Q: A phenylalanine on one of the target's strands touches several binder side chains at once. What surrounds it?

A: A sheet rich in aromatic residues, flanked by helices and loops. The target is a USP domain-containing protein from Macrosiphini, possibly just one domain of it. All structures and effects here are model predictions, and real binding may differ.

Q: The target sequence is: MEFLEYGTTLAVCDTTIGHIIKQLFNDLPSALDIIECTNLKCKKTTLTPISVPYINIQITNEDLSYLQQDIDSRMRTNTSICGHTEKNSTPCIGNKTVTTTIQMHLFIELLNRIEEDEINSSQHSTEAASHPKIKLSNIPHVLIINEKAFELRGVFCYQQGLSRLRNSVGHYYAYGKRGPNNWELFDDTRKKTKPVKNSTVAPCEYLMYSI

The starting minibinder is: HEKEELEKEFLKEFGDSSEAAIIFVKAVSKFIKKYAEKLSDEEIEKYFSGKESKLFKQLISIIKMLFFVSNPDFTDDKNKVLEKDLISLIKQSS

This is the structural model for those sequences.
Amino acid sequence: MEFLEYGTTLAVCDTTIGHIIKQLFNDLPSALDIIECTNLKCKKTTLTPISVPYINIQITNEDLSYLQQDIDSRMRTNTSICGHTEKNSTPCIGNKTVTTTIQMHLFIELLNRIEEDEINSSQHSTEAASHPKIKLSNIPHVLIINEKAFELRGVFCYQQGLSRLRNSVGHYYAYGKRGPNNWELFDDTRKKTKPVKNSTVAPCEYLMYSI
Amino acid sequence: HEKEELEKEFLKEFGDSSEAAIIFVKAVSKFIKKYAEKLSDEEIEKYFSGKESKLFKQLISIIKMLFFVSNPDFTDDKNKVLEKDLISLIKQSS
């Protein structure tokens, strides 16, 4: 049974934080995407919004000073040629509009952006997919999205394990924001949570904001 | 019935600090139900006592981190209670 394999064994094998966020928040997502087509006869217009459990943002030079602008761009209504086809019909020539509606919380995956020159030179590092190392004090405390204030709650980090085996676990840990300048480390290999300085630099995979 | 009572107690214990914490409690409860409903008693024992228990520990750890981040009042004592409640929820969902 494919569902039984997915529900038990595959869930255990797919225990990255990104996969867990997708599984946990598919029905309670960070955002919903709504697709509409300007061609009134086109059936691409969705009756069911598309779940967005988290968004990703590509970061240049480990710099989050443009995070608000990147979020604004991601939430902007986007229009493109529809191209939708149904059984042996020609592709729709209407315009497809994708509108993103933020919900109550926001998970943001941070990815290192590969500069175009590096890609074209074919000298890009396999580490290009590594997560940016961010100083906690440099993370914007508030994002304004659709006139709502989303407050920074914390960050999620990954430490690669000593083994590269598929079922060999890496190590996740998190920093929770506890006040204007107060952070705590949660690391399940430790007995207790631990206060840390704002100047802590960490490989941030995900940010979490909420109303 | 019993699952609904655990969810309510889960919400009471962990969901009172913010709307995000409430959402996270609901999401976790639904996830456990969806995946644990298909576990046999043999599989439950295997995941909690054997080599694969390390993978469940990582899942539980990620869930604890989500509660830690979403709930600023999350204490080390609540962390221990959360782990026990998650395991109980998994067993009752099967």
């Amino acid at each position: 049974m494919e569902f039984l394999e997915y529900g038990t064994t595959l869930a255990v094998c797919d225990t990255t934080i990104g996969h867990i966020i997708k599984q946990l928040f598919n029905d309670l997502p960070s955002a919903l995407d709504i697709i509409e087509c300007t061609n009134l006869k086109c059936k691409k217009t969705t009756l069911t919004p598309i779940s967005v459990p988290y968004i990703n943002i590509q970061i240049t030079n480990e710099d989050l000073s443009y995070l608000q602008q990147d979020i604004d761009s991601r939430m902007r209504t986007n229009t493109s040629i529809c191209g939708h086809t149904e059984k042996n019909s020609t592709p729709c020539i209407g315009n497809k509009t994708v509108t993103t509606t933020i919900q109550m919380h926001l998970f943001i995956e941070l990815l290192n952006r590969i500069e175009e020159d590096e890609i074209n030179s074919s000298q890009h590092s396999t580490e290009a997919a590594s997560h940016p190392k961010i100083k906690l004090s440099n993370i914007p405390h508030v994002l304004i999205i659709n006139e709502k204030a989303f407050e920074l709650r914390g960050v999620f980090c990954y430490q690669q394990g000593l083994s590269r085996l598929r079922n060999s676990v890496g190590h996740y840990y998190a920093y929770g924001k506890r006040g204007p300048n107060n952070w705590e480390l949660f690391d399940d290999t430790r007995k207790k949570t631990k206060p840390v300085k704002n100047s802590t630099v960490a490989p941030c995979e995900y940010l979490m904001y909420s109303i | 019935h019993e699952k609904e009572e655990l969810e309510k107690e889960f919400l009471k214990e962990f969901g009172d600090s913010s709307e995000a914490a409430i959402i996270f409690v609901k999401a976790v409860s639904k996830f456990i139900k969806k995946y644990a409903e298909k576990l046999s008693d043999e599989e439950i024992e295997k995941y909690f006592s054997g080599k694969e228990s390390k993978l469940f520990k990582q899942l539980i750890s990620i869930i604890k981190m989500l509660f830690f981040v979403s709930n600023p009042d999350f204490t080390d004592d609540k962390n221990k209670v959360l782990e026990k409640d998650l395991i109980s929820l998994i067993k009752q969902s099967s």

Every change is in the binder, and a candidate replaces the running best only if it improves on it. Would Asp76→Thr with Asn79→Trp, both in helix 5, make the binder better?

A: Probably not; it looks worse. Asp76 touches target Lys192 and hydrogen-bonds to the Thr193 backbone, whereas threonine only grazes Lys191. Tryptophan loses Asn79's contact with target Phe186. Either loss could matter.

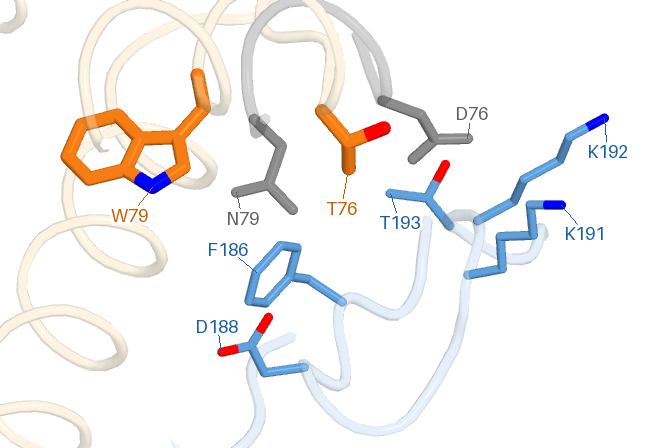
Asp76→Thr and Asn79→Trp near target Phe186 and Lys191 to Thr193, with old side chains gray, new ones orange and target residues blue. Dashes in these pictures mark polar contacts in a single prediction; the discussion ignores those that don't recur across predictions.

Q: Does Ser61→Asn with Asn79→Ile leave binding unchanged?

A: Yes, roughly, in the prediction. Position 61, in helix 4, trades a hydrogen bond with target Asp188 for one with the Tyr172 backbone, and isoleucine still meets Phe186. The exchange seems even.

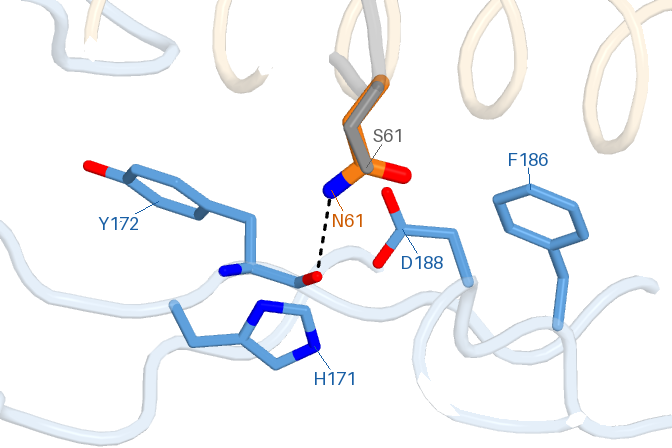
Ser61→Asn beside target Tyr172 and Asp188.

Q: With Lys30→Arg and Leu55→Phe, is predicted binding stronger or weaker?

A: Neither; about equal. Arginine, in helix 2, gives up the salt bridge to target Asp27, and phenylalanine, in helix 4, leaves target Val12. Those contacts may be dispensable.

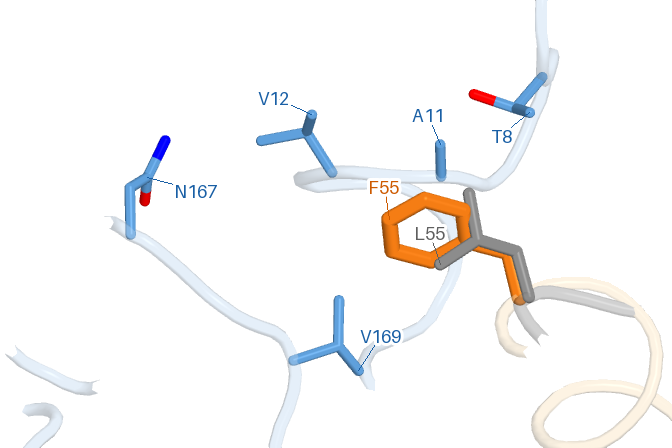
Leu55→Phe near target Ala11, Val12 and Val169.

Q: Would Phe24→Met with Val69→Tyr improve the binder?

A: Probably not; it looks worse. Methionine, in helix 2, keeps target Phe25 and Met208 but loses His105 and Phe107. Tyrosine, in helix 4, reaches further across the sheet, hydrogen-bonding to the backbone of target Val155 and Phe156, while binder Ser61 loses its bond to Asp188. The larger ring may disturb how the helix sits.

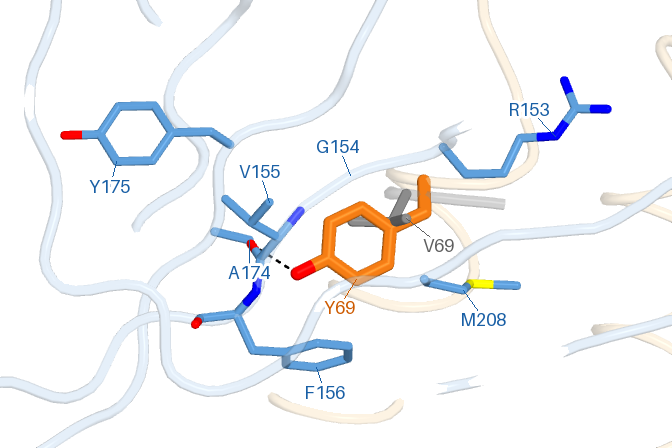
Val69→Tyr against target Arg153 to Phe156.

Q: Does Val28→Ala with Met65→Tyr leave binding as it is?

A: No, predicted binding goes down, and the binder sits differently. Alanine loses valine's contact with target Leu24. Met65 lies among target Phe156, Tyr172, Tyr173, Ala174 and Phe186, but tyrosine ends up by Gly176, Phe186 and Thr193. Perhaps a rigid ring cannot fit where flexible methionine does.

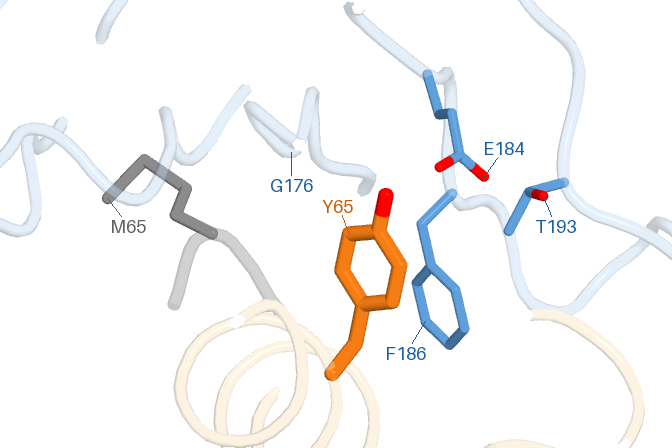
Met65→Tyr near target Gly176, Phe186 and Thr193, with the old binder laid onto the new pose.

Q: Pick the word for Phe24→Met with Val69→Ala: stronger or weaker?

A: Stronger, by prediction, so both changes enter the running best. Methionine touches target Phe25 and His105. Alanine keeps only Phe156 of valine's partners, but binder Phe68 gains target Ala174 and Tyr175, and binder Phe74 reaches Phe186. The earlier Met24 candidate differs only at 69, so alanine beats tyrosine there, perhaps by letting the helix settle closer.

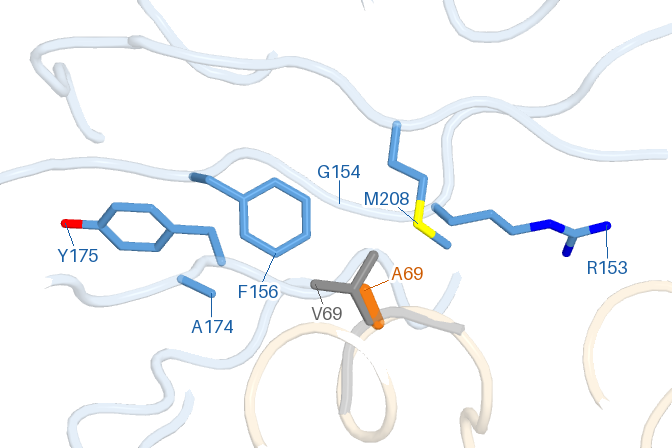
Val69→Ala facing target Arg153, Gly154 and Phe156.

Q: Would Leu55→Ser with Pro72→Trp be an improvement?

A: Probably not; it looks worse. Serine swaps leucine's nonpolar contacts, now target Ala11 and Val169, for a hydrogen bond to the Leu10 backbone. Tryptophan, in the loop after helix 4, loses proline's backbone bond to target Arg178. Binder Val28 and Leu59 also lose hydrophobic contacts, suggesting wider loosening.

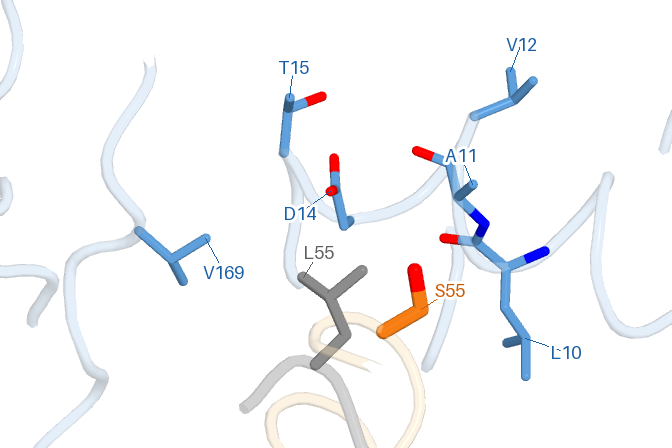
Leu55→Ser near target Leu10, Ala11 and Val169.

Q: Is binding unchanged by Leu55→Ile with Asp76→Lys?

A: No, it is expected to fall. Isoleucine makes no lasting contact. Lysine loses aspartate's hydrogen bond to target Thr193 and brings positive charge beside Lys191 and Lys192, which may repel it.

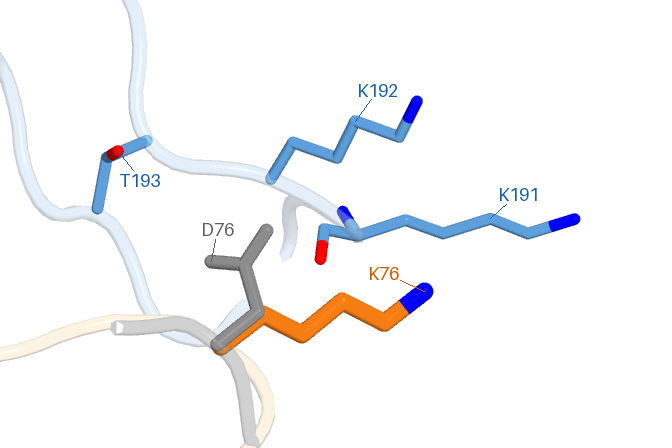
Asp76→Lys beside target Lys191, Lys192 and Thr193.

Q: Stronger or weaker with Phe31→Gln and Ser61→Lys?

A: Much weaker, by prediction, and the binder cannot be placed reliably. Phe31, in helix 2, covers target Gln23 and Leu24, while Ser61 sits against Asp188. Losing the ring or crowding in a long lysine could be responsible, but the new contacts are unknown.

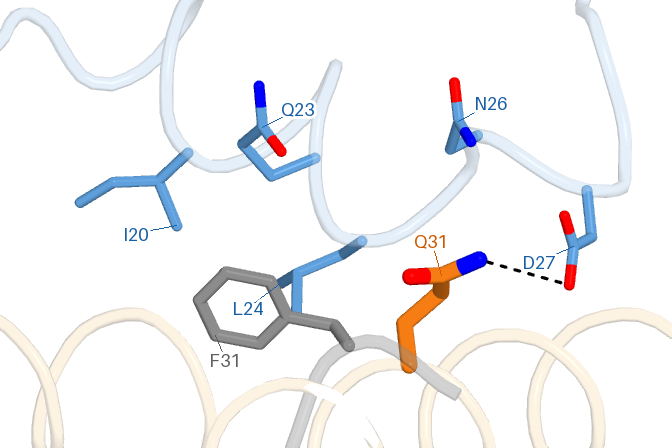
Phe31→Gln near target Ile20, Gln23 and Leu24.

Q: Would Ile63→Leu with Ser70→Leu, both in helix 4, make the binder better?

A: Probably, yes, and both join the running best. Ile63 has no stable partner, and Leu63 just brushes target Ile20. Ser70 only skims target Met208, whereas Leu70 rests against it and His105. Binder Ala20 and Ala69 also gain contacts. Added nonpolar coverage is a plausible reason, though neither change is tested alone.

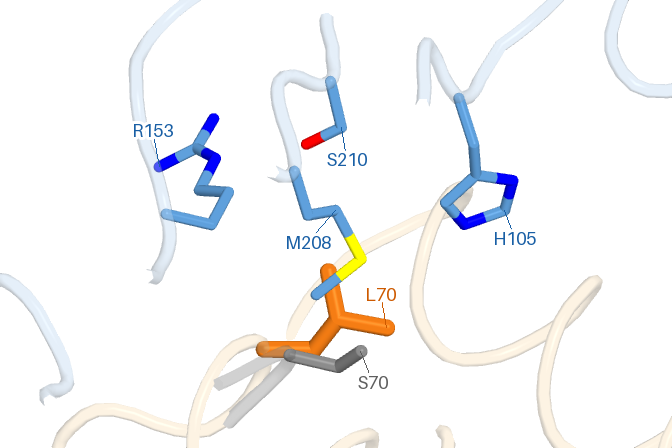
Ser70→Leu beside target His105 and Met208.

Q: Does Ala27→Leu with Asn79→Phe leave binding unchanged?

A: No, predicted binding drops sharply. Leucine, in helix 2, meets target Leu24 and Phe25 as alanine does, but binder Ala20 loses Met104 and His105, including a backbone hydrogen bond. The added bulk may wedge that helix away. Phe79 also loses target Phe186.

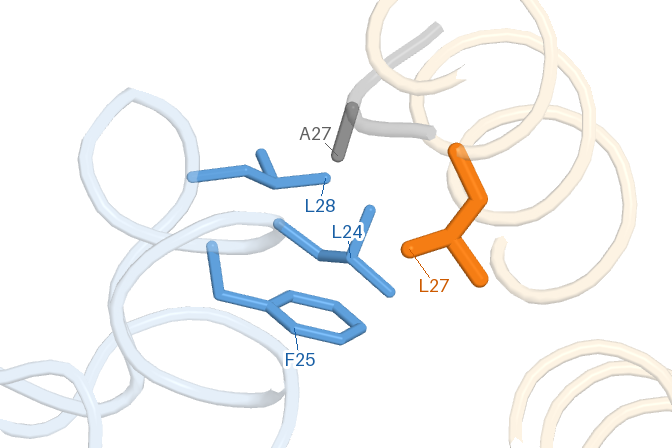
Ala27→Leu against target Leu24 and Phe25.

Q: Which word fits Leu55→Lys with Met65→Lys: stronger or weaker?

A: Neither; the prediction is about equal. Lys55 drops leucine's current contact, target Cys13. Lys65 loses target Ile17 and Tyr172 but keeps Phe156, Tyr173, Ala174 and Phe186 and forms a salt bridge with Asp188. Its flexible chain may partly stand in for methionine.

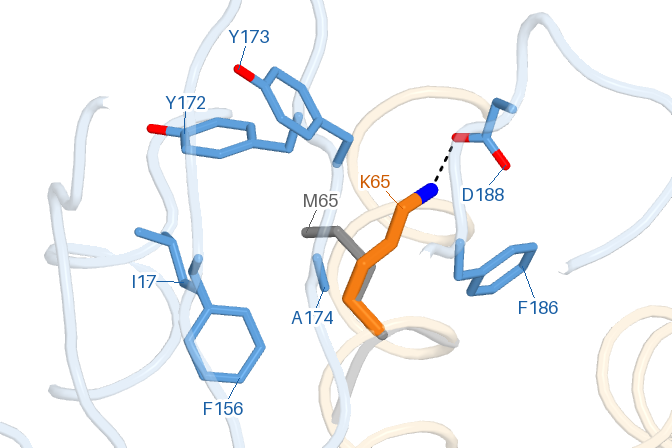
Met65→Lys among target Phe156, Tyr173, Phe186 and Asp188.

Q: Would Ile62→Val with Met65→Lys help?

A: Probably not; it looks far worse, and the binder shifts. Ile62 spans target Thr15 to Ile17, Ile20 and Tyr172, but valine reaches only Tyr172 and Tyr173. Lys65 retains just Phe186 and Asp188. Since lysine is tolerated in the previous candidate, shortening 62 is the likelier culprit, perhaps in combination with it.

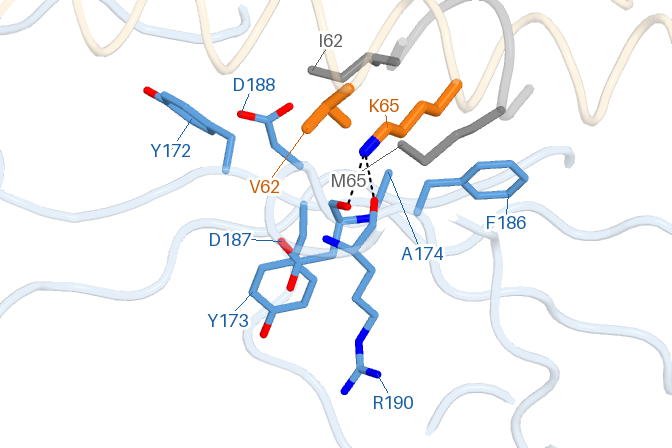
Met65→Lys and Ile62→Val near target Tyr172, Tyr173, Phe186 and Asp188, with the old binder laid onto the new pose.

Q: Does binding stay the same with Lys34→Glu and Leu59→Gln?

A: No, modelled binding goes down. Glutamate, in helix 2, cannot keep lysine's salt bridge to target Asp27. Glutamine, in helix 4, still touches target Ile20, but a polar amide probably suits that greasy neighbour less than leucine does.

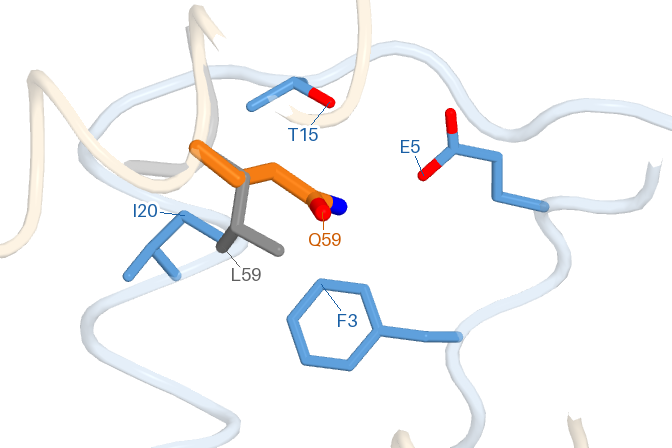
Leu59→Gln near target Thr15 and Ile20.

Q: Take Val28→Ala with Met65→Tyr on the present running best: stronger or weaker?

A: Much weaker, in the prediction, again with a different pose. Alanine loses target Leu24, and tyrosine leaves methionine's pocket for target Gly176, Phe186 and Thr193. A new hydrogen bond to Glu184 apparently cannot compensate.

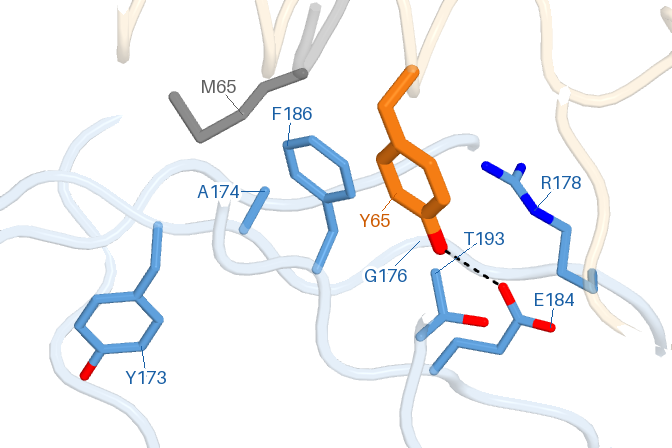
Met65→Tyr near target Gly176, Glu184, Phe186 and Thr193.

Q: Would Ile62→Leu with Phe74→Leu make the binder better?

A: Probably not; it looks worse. Leu62 keeps target Ile17, Ile20 and Tyr172 but misses Thr15 and Thr16, so shape may matter as well as size. Leu74, in the loop, loses target Phe186, and binder Phe68 slips off Ala174 and Tyr175.

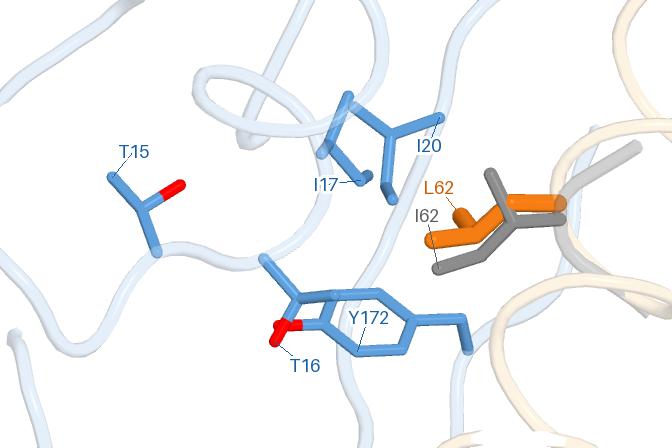
Ile62→Leu among target Thr15, Thr16, Ile17, Ile20 and Tyr172.

Q: Does Phe68→Tyr with Asn79→Met leave binding unchanged?

A: No, it is predicted to weaken. Tyrosine, in helix 4, adds hydrogen bonds to target Arg178 and Glu184 but loses Ala174 and Tyr175, while methionine keeps asparagine's contact with Phe186. The hydroxyl may draw the ring out of its snug position.

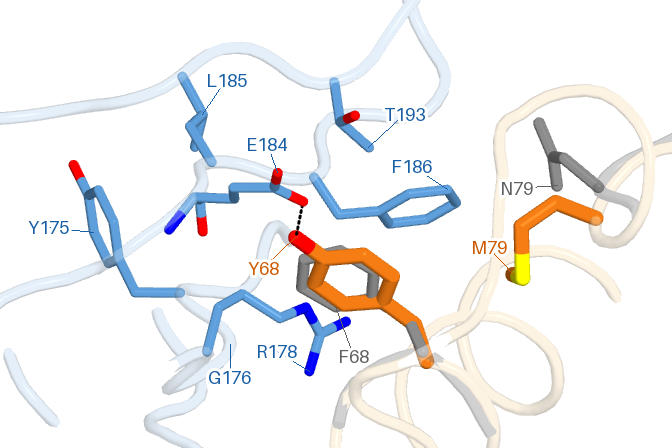
Phe68→Tyr and Asn79→Met near target Arg178, Glu184 and Phe186.

Q: Which design comes out best overall?

A: The one carrying Phe24→Met, Ile63→Leu, Val69→Ala and Ser70→Leu. It is predicted to be far better than the start, with a confidently modelled interface.

Its sequence is: HEKEELEKEFLKEFGDSSEAAIIMVKAVSKFIKKYAEKLSDEEIEKYFSGKESKLFKQLISILKMLFFALNPDFTDDKNKVLEKDLISLIKQSS

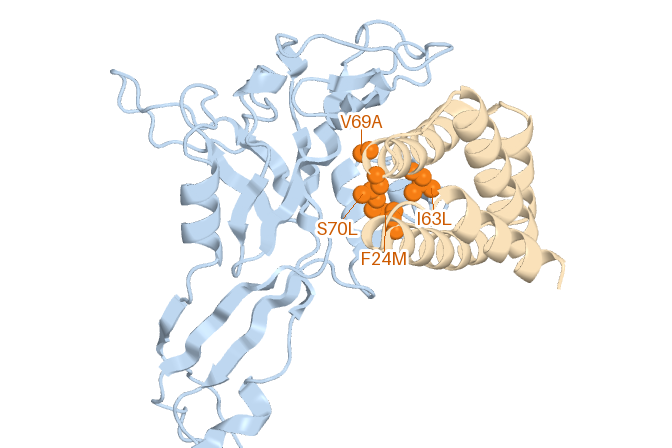
The final complex, with the target pale blue, the binder pale orange and side chains that differ from the start as orange spheres.

Q: What does this target want from a binder?

A: The predictions favor a closely fitted, mostly nonpolar helix 4, though paired changes leave individual credit uncertain. Ile62 bridges target Ile17, Ile20 and Tyr172, flexible Met65 fills the pocket by Phe156 and Phe186, and Phe68 lies between Ala174 and Arg178. Small Ala69 faces the sheet, and Leu70 covers His105 and Met208.

On helix 2, they favor Met24, a small Ala27, and hydrophobic Val28 and Phe31 around target Leu24 and Phe25. At the edges, they favor Lys34 near target Asp27, Ser61 and Lys64 near Asp188, and Asp76 beside Lys192. Positions 30 and 55 tolerate some substitutions.

Candidates fare worse with tyrosine at 65, 68 or 69, valine or leucine at 62, leucine at 27, glutamine at 31 or 59, lysine at 76, or an aromatic ring at 79. Extra hydrogen bonds do not appear to repay disturbed packing.